Nanobody variants against a putative Se/S carrier protein-like domain

The starting design is a nanobody (VHH) that sits against helices and neighbouring loops of its target, a putative Se/S carrier protein-like domain-containing protein from Eubacteriales. All structures and binding effects here come from computation, not from measurement.

Target sequence: MKCIAILESGNYVYKLNSELEKKGYDFEILSTPCSIAKGGCGLCLKFPEEFLGVIKAEAARINTPVKEVYRVISGFSKNKYERLY

Starting nanobody: EVQLVESGGRLVRTGGSLRLSCAASGRTFSTYFMGWFRQAPGKEREVVAAIDGESGVPWHADFVKGRFTISRDNAKNTVYLQMNSLKPEDTAVYYCAALDPYSPRSYYDYWGQGTQVTVSS

Predicted starting complex, target first:
Amino acid sequence: MKCIAILESGNYVYKLNSELEKKGYDFEILSTPCSIAKGGCGLCLKFPEEFLGVIKAEAARINTPVKEVYRVISGFSKNKYERLY
Amino acid sequence: EVQLVESGGRLVRTGGSLRLSCAASGRTFSTYFMGWFRQAPGKEREVVAAIDGESGVPWHADFVKGRFTISRDNAKNTVYLQMNSLKPEDTAVYYCAALDPYSPRSYYDYWGQGTQVTVSS
Repeated sequence: MKCIAILESGNYVYKLNSELEKKGYDFEILSTPCSIAKGGCGLCLKFPEEFLGVIKAEAARINTPVKEVYRVISGFSKNKYERLY
Repeated sequence: EVQLVESGGRLVRTGGSLRLSCAASGRTFSTYFMGWFRQAPGKEREVVAAIDGESGVPWHADFVKGRFTISRDNAKNTVYLQMNSLKPEDTAVYYCAALDPYSPRSYYDYWGQGTQVTVSS
């Protein structure tokens, strides 16, 4: 099961993922899905849900707070997104 | 009432070993991200090691890599820090902290009171 995390800016997404890669994680940066993008935010981080704690702890350590987290739900013809917070 | 209680800190000689425990009560922390921090007098608190609840993946800071090992026992709701090859610069108060992955307001919601580790030369 996958989650996506939205941070304050695309720079923060790159910074967070860079630090996670140094720790051996292999997560994905992608364009924020249009169905949940507000105000034209361009980037988010996609990762397995069991790593949510890792994402939040690293974001706290480097001061790139996670603003929103969605769970990716497989839909009939496209994904749906459940907001976790 | 939720509590984290550290124990095991004491005076040891350089090269010695010590195991710290962090006993959690008031709720199950099996899904929480758990960390060990330390703070020496006049210095900023720093993360030493951490272990994720969901993935179970441990992490260790470079300055303790190869010497310290974090582990957890979810049945006992307890996190451990095994400290080997201790050096005087490891002298600090060691704190246990817990982060709820699903909490929107705080990255580390709970902190223990700390346990003193002193390494003599």

Residues are numbered sequentially along each chain, not by an antibody scheme. In CDR1, Phe33 lies against target Gly53, Val54 and Ala57. CDR2 meets target Lys23, Glu50, Phe51 and Val54. CDR3 covers target Leu52, Gly53, Lys56 and Ala57 and reaches Glu49, Leu84 and Tyr85. Each trial changes the running best, initially this design, and is compared with it.

Trial 1 changes aspartate 52 to serine in CDR2, where the aspartate rests against target Val54. Predicted binding is much weaker, and the variant has no reliable placement. The length or charge of aspartate may help hold the loop against the helix.

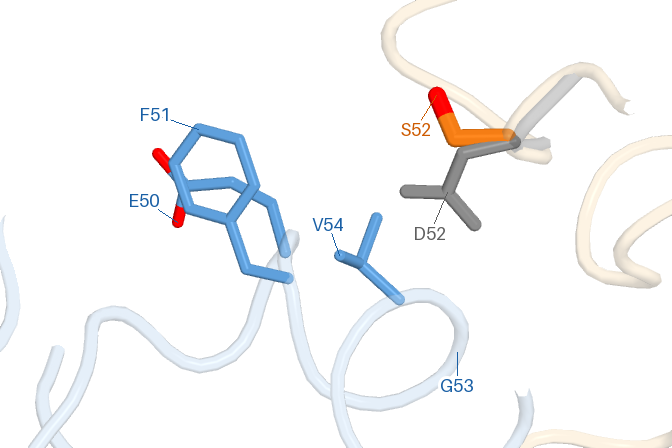
Aspartate 52 to serine, overlaid on the earlier pose, with the old side chain gray, the new one orange, and target Glu50, Phe51, Gly53 and Val54 blue. Only one of the repeated predictions is pictured each time, with dashes for its possible hydrogen bonds; the text goes by what most predictions agree on, which may be fewer bonds.

Trial 2 changes tryptophan 59 to glutamate. This CDR2 ring lies along target Lys23. Predicted binding becomes far weaker, with no dependable pose. Although glutamate could pair with lysine, a broad ring probably covers the lysine's hydrocarbon stem better.

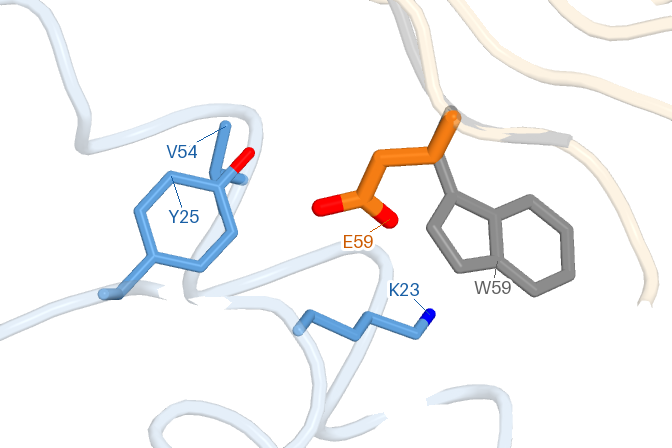
Tryptophan 59 to glutamate, overlaid on the earlier pose, with target Lys23, Tyr25 and Val54.

Trial 3 changes tyrosine 107 to aspartate in CDR3, where the tyrosine only grazes target Ala60. The result is much weaker predicted binding and an uncertain placement. So slight a contact does not explain the loss.

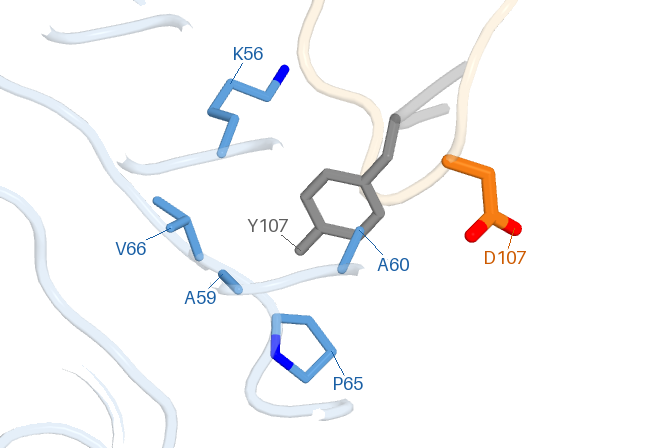
Tyrosine 107 to aspartate, overlaid on the earlier pose, near target Lys56, Ala60 and Pro65.

Trial 4 changes serine 103 to threonine. The backbone of this CDR3 serine hydrogen-bonds to target Lys56. Binding is predicted to be far weaker, and no clear pose emerges. The extra methyl group may crowd the loop or shift its backbone.

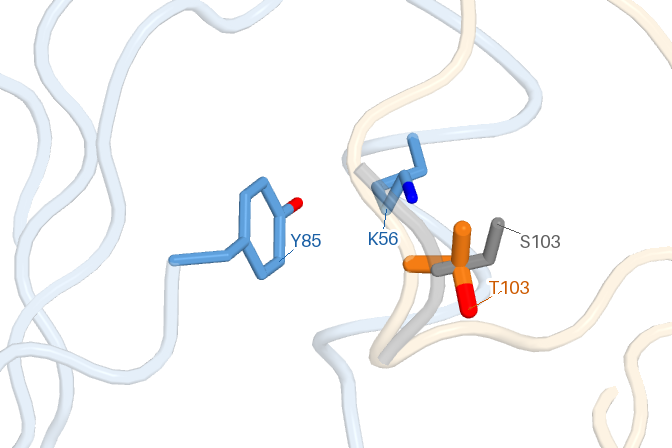
Serine 103 to threonine, overlaid on the earlier pose, with target Lys56 and Tyr85.

Trial 5 changes tyrosine 102 to alanine in CDR3. The tyrosine hydrogen-bonds to target Glu49 and nestles against Leu52 and Leu84. Predicted binding is much weaker, leaving the complex poorly defined. Alanine lacks both ring and hydroxyl, so it presumably gives up both kinds of contact.

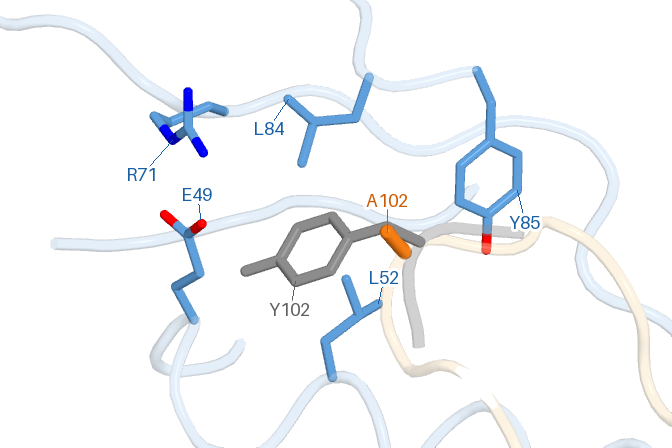
Tyrosine 102 to alanine, overlaid on the earlier pose, with target Glu49, Leu52 and Leu84.

Trial 6 changes aspartate 52 to isoleucine, at the CDR2 contact with target Val54. This gives far weaker predicted binding and no trustworthy pose. A hydrophobic residue might seem a natural partner for valine, but this result and the serine one suggest that the carboxylate itself matters, perhaps for loop shape.

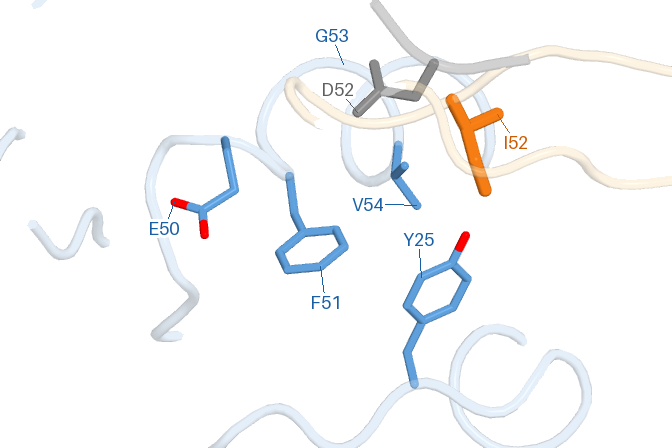
Aspartate 52 to isoleucine, overlaid on the earlier pose, near target Tyr25, Phe51 and Val54.

Trial 7 changes tyrosine 102 to tryptophan, replacing the ring that meets target Glu49, Leu52 and Leu84. Predicted binding comes out much weaker, and the nanobody cannot be placed with confidence. Being aromatic is apparently not enough, since tryptophan is bulkier and carries its hydrogen-bond donor elsewhere.

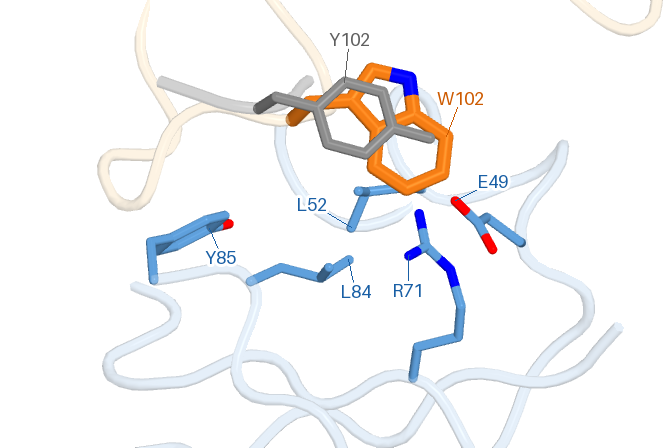
Tyrosine 102 to tryptophan, overlaid on the earlier pose, with target Glu49, Leu52 and Leu84.

Trial 8 changes serine 103 to methionine, where the nanobody backbone bonds to target Lys56. Far weaker predicted binding follows, without a settled pose. As with threonine, added bulk may disturb the loop. The starting design is still the running best.

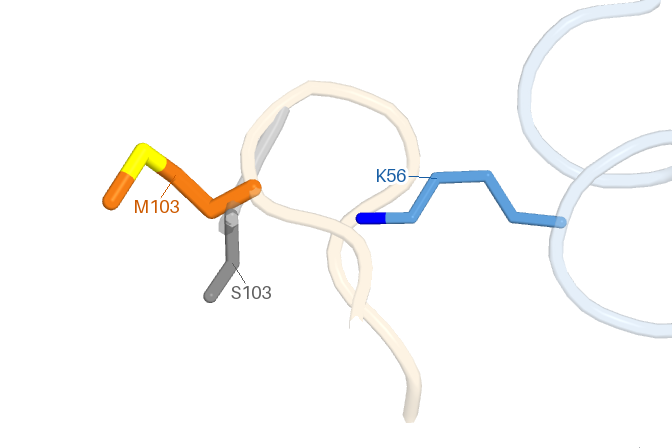
Serine 103 to methionine, overlaid on the earlier pose, with target Lys56.

Trial 9 changes arginine 105 to asparagine. This CDR3 arginine makes no lasting contact with the target. Predicted binding is stronger, and the change is carried forward. The backbones of nanobody Asn105 and Asp100 now hydrogen-bond to target Lys56. Removing a long, positive side chain may let the loop settle around that lysine.

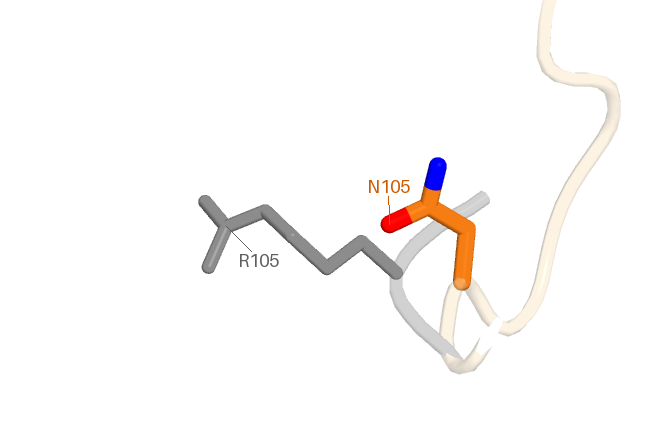
Arginine 105 to asparagine, with no target residue near enough to draw.

Trial 10 changes glutamate 54 to arginine in CDR2, where the glutamate lies against target Glu50. The variant has stronger predicted binding and becomes the running best. Arg54 keeps that contact and adds a salt bridge to target Glu49. The charge reversal likely turns repulsion from this acidic loop into attraction.

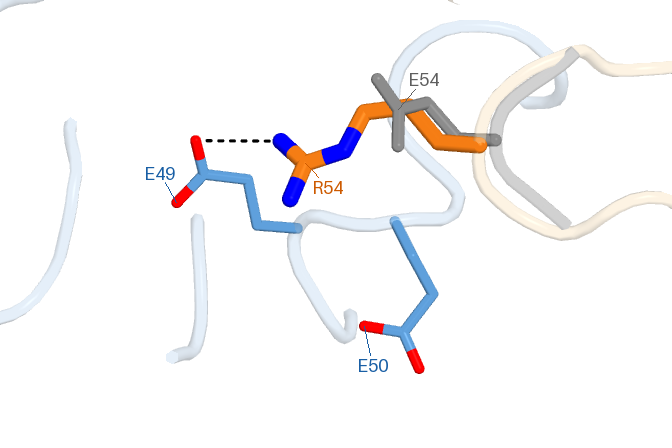
Glutamate 54 to arginine, with target Glu49 and Glu50.

Trial 11 changes serine 103 to arginine, at a position still bonded through its backbone to target Lys56. Predicted binding is weaker, so serine stays. Arg103 keeps the backbone bond, while nanobody Asp100 loses its bond to Lys56 and Pro101 gains one. A large, positive residue seems to rearrange the loop around the lysine.

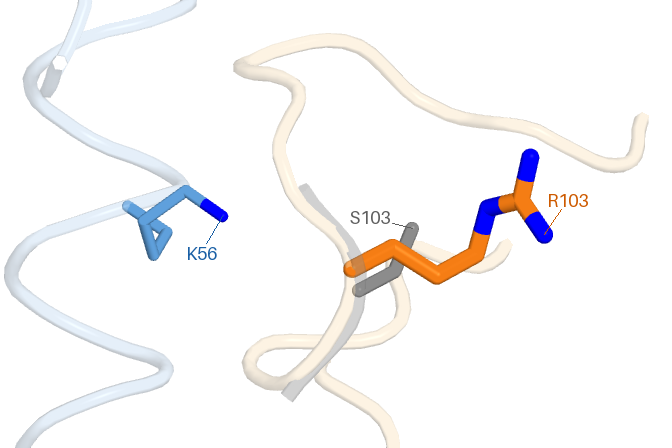
Serine 103 to arginine, with target Lys56.

Trial 12 changes tyrosine 102 to glycine, removing the side chain that touches target Glu49, Leu52 and Leu84. Binding is predicted to be much weaker, and the placement is unreliable. Glycine may loosen the loop, but the alanine and tryptophan results point to a specific need for tyrosine's shape and chemistry.

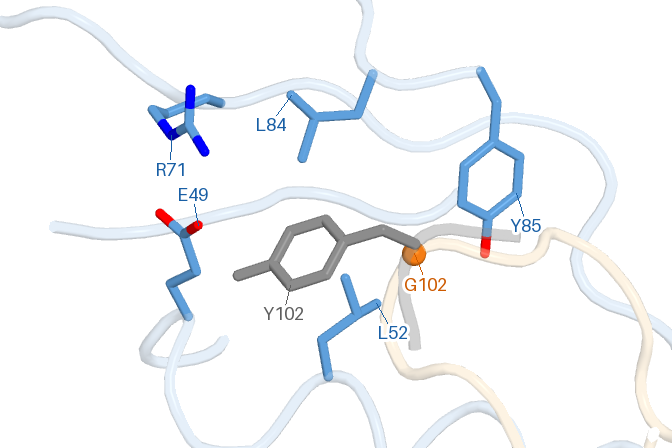
Tyrosine 102 to glycine, overlaid on the earlier pose, with target Glu49, Leu52 and Leu84.

Trial 13 changes serine 106 to alanine in CDR3, where the serine sits against target Pro65. Predicted binding grows stronger, and alanine joins the running best. The Pro65 contact remains, and nanobody Tyr107 now leans on that proline too. The backbone of nanobody Pro101 gains a hydrogen bond to target Tyr85. A methyl side chain probably suits the nonpolar proline ring better than one bearing a hydroxyl.

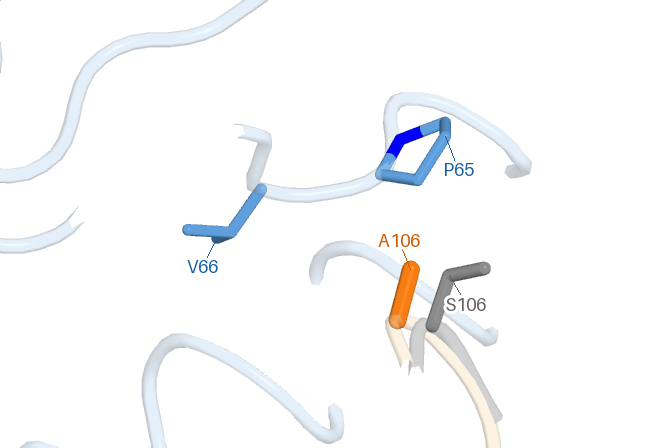
Serine 106 to alanine, with target Pro65 and Val66.

Trial 14 changes tyrosine 108 to tryptophan. This CDR3 tyrosine just brushes target Ala57. Predicted binding is far weaker, with no convincing pose, and the change is dropped. The contact offers little explanation, though the larger ring could disrupt how CDR3 folds against the nanobody.

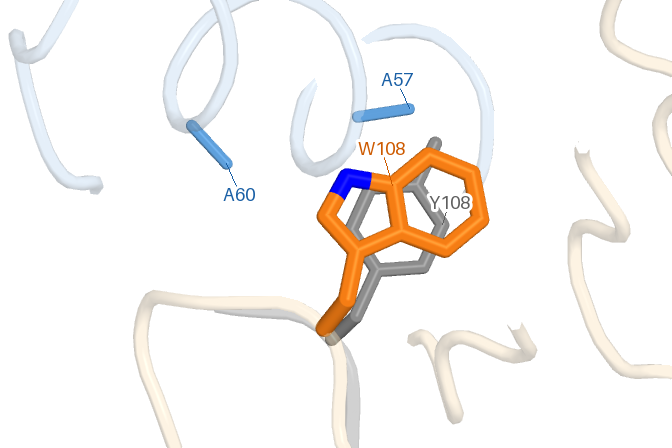
Tyrosine 108 to tryptophan, with target Ala57 and Ala60.

Trial 15 changes serine 55 to valine in CDR2. The serine fits against target Glu50 and Phe51 and shares a backbone-to-backbone hydrogen bond with Glu50. Predicted binding is about the same, and serine is retained. Valine touches both residues but loses the hydrogen bond, and the salt bridge from nanobody Arg54 to target Glu49 also goes. A new contact between nanobody Val47 and target Arg61 may offset these losses.

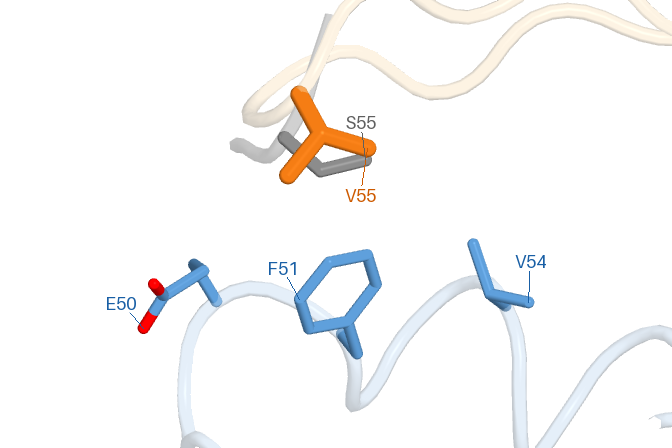
Serine 55 to valine, with target Glu50, Phe51 and Val54.

Trial 16 changes serine 55 to asparagine, starting from the same contacts with target Glu50 and Phe51. Here predicted binding is much weaker, so the running best stands. Asparagine loses the backbone bond and keeps only a glancing touch on Phe51. Since valine manages without that bond, the loss of close packing is the likelier cause.

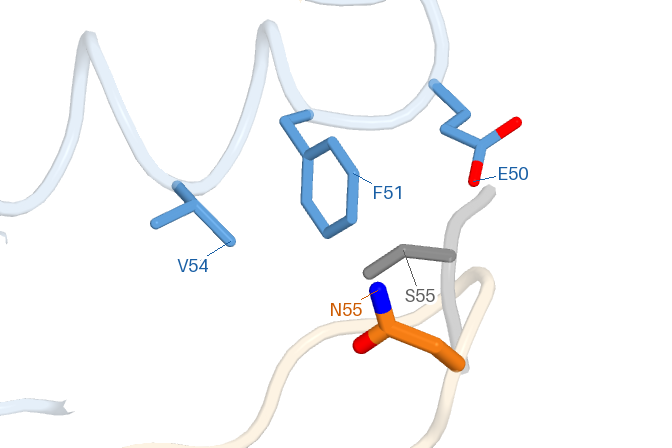
Serine 55 to asparagine, with target Glu50, Phe51 and Val54.

Trial 17 changes aspartate 100 to asparagine in CDR3, where the backbone hydrogen-bonds to target Lys56. Predicted binding is essentially unchanged, and aspartate stays. Asparagine makes the same backbone bond, which suggests that the negative charge contributes little here.

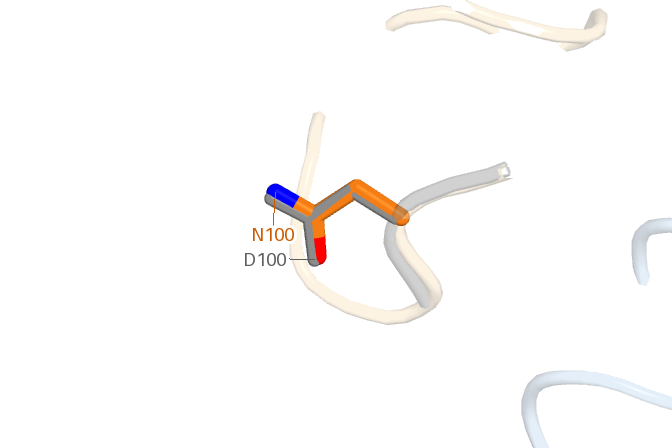
Aspartate 100 to asparagine, with no target residue near enough to draw.

Trial 18 changes tyrosine 107 to aspartate. In the running best, this tyrosine lies against target Ala60 and Pro65 and hydrogen-bonds to Asn63. Predicted binding holds about level, and the change is not kept. Aspartate only skims Ala60, so the contacts do not explain the tolerance. The same change was very costly in trial 3, and the changes adopted since may have made the interface less dependent on this ring.

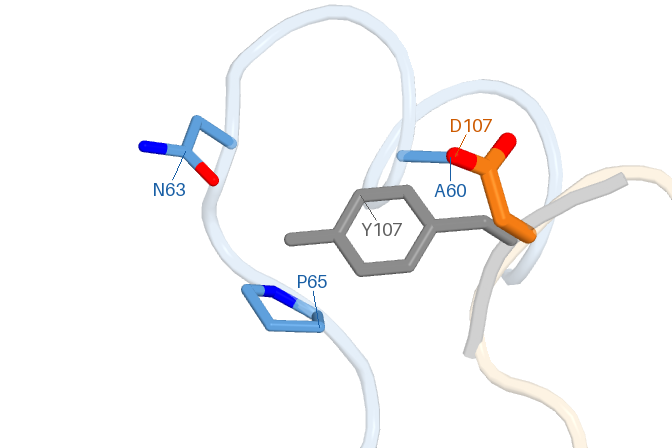
Tyrosine 107 to aspartate, with target Ala60, Asn63 and Pro65.

The overall best is the design from trial 13, which combines arginine 105 to asparagine, glutamate 54 to arginine and serine 106 to alanine. Its predicted binding is much stronger than that of the start, although confidence in the modelled interface is moderate.

Final nanobody: EVQLVESGGRLVRTGGSLRLSCAASGRTFSTYFMGWFRQAPGKEREVVAAIDGRSGVPWHADFVKGRFTISRDNAKNTVYLQMNSLKPEDTAVYYCAALDPYSPNAYYDYWGQGTQVTVSS

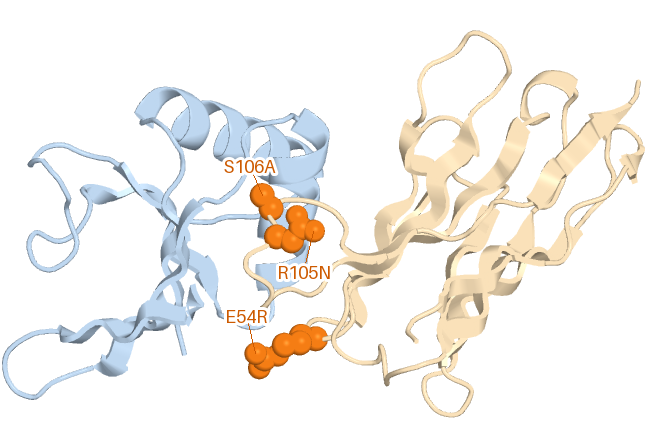
The whole final complex, with the target pale blue, the nanobody pale orange and the side chains that differ from the start as orange spheres.

Against this target, the predictions favor a CDR3 that offers backbone hydrogen bonds to target Lys56 and sets Tyr102 against target Glu49, Leu52 and Leu84. That loop does best with a small serine at 103, a neutral asparagine at 105 and a nonpolar alanine at 106 beside target Pro65, while either aspartate or asparagine serves at 100. In CDR2, they favor aspartate at 52 beside target Val54, a positive arginine at 54 facing target Glu49 and Glu50, a compact serine or valine at 55, and tryptophan at 59 over target Lys23.

The predictions argue against replacing nanobody Asp52, Trp59 or Tyr102, enlarging Ser103, or placing arginine at 103 or 105 in the loop around the target's lysine. Asparagine at 55 and tryptophan at 108 are also best avoided. Nanobody Tyr107 is worth keeping, though how much it matters appears to depend on the rest of the interface.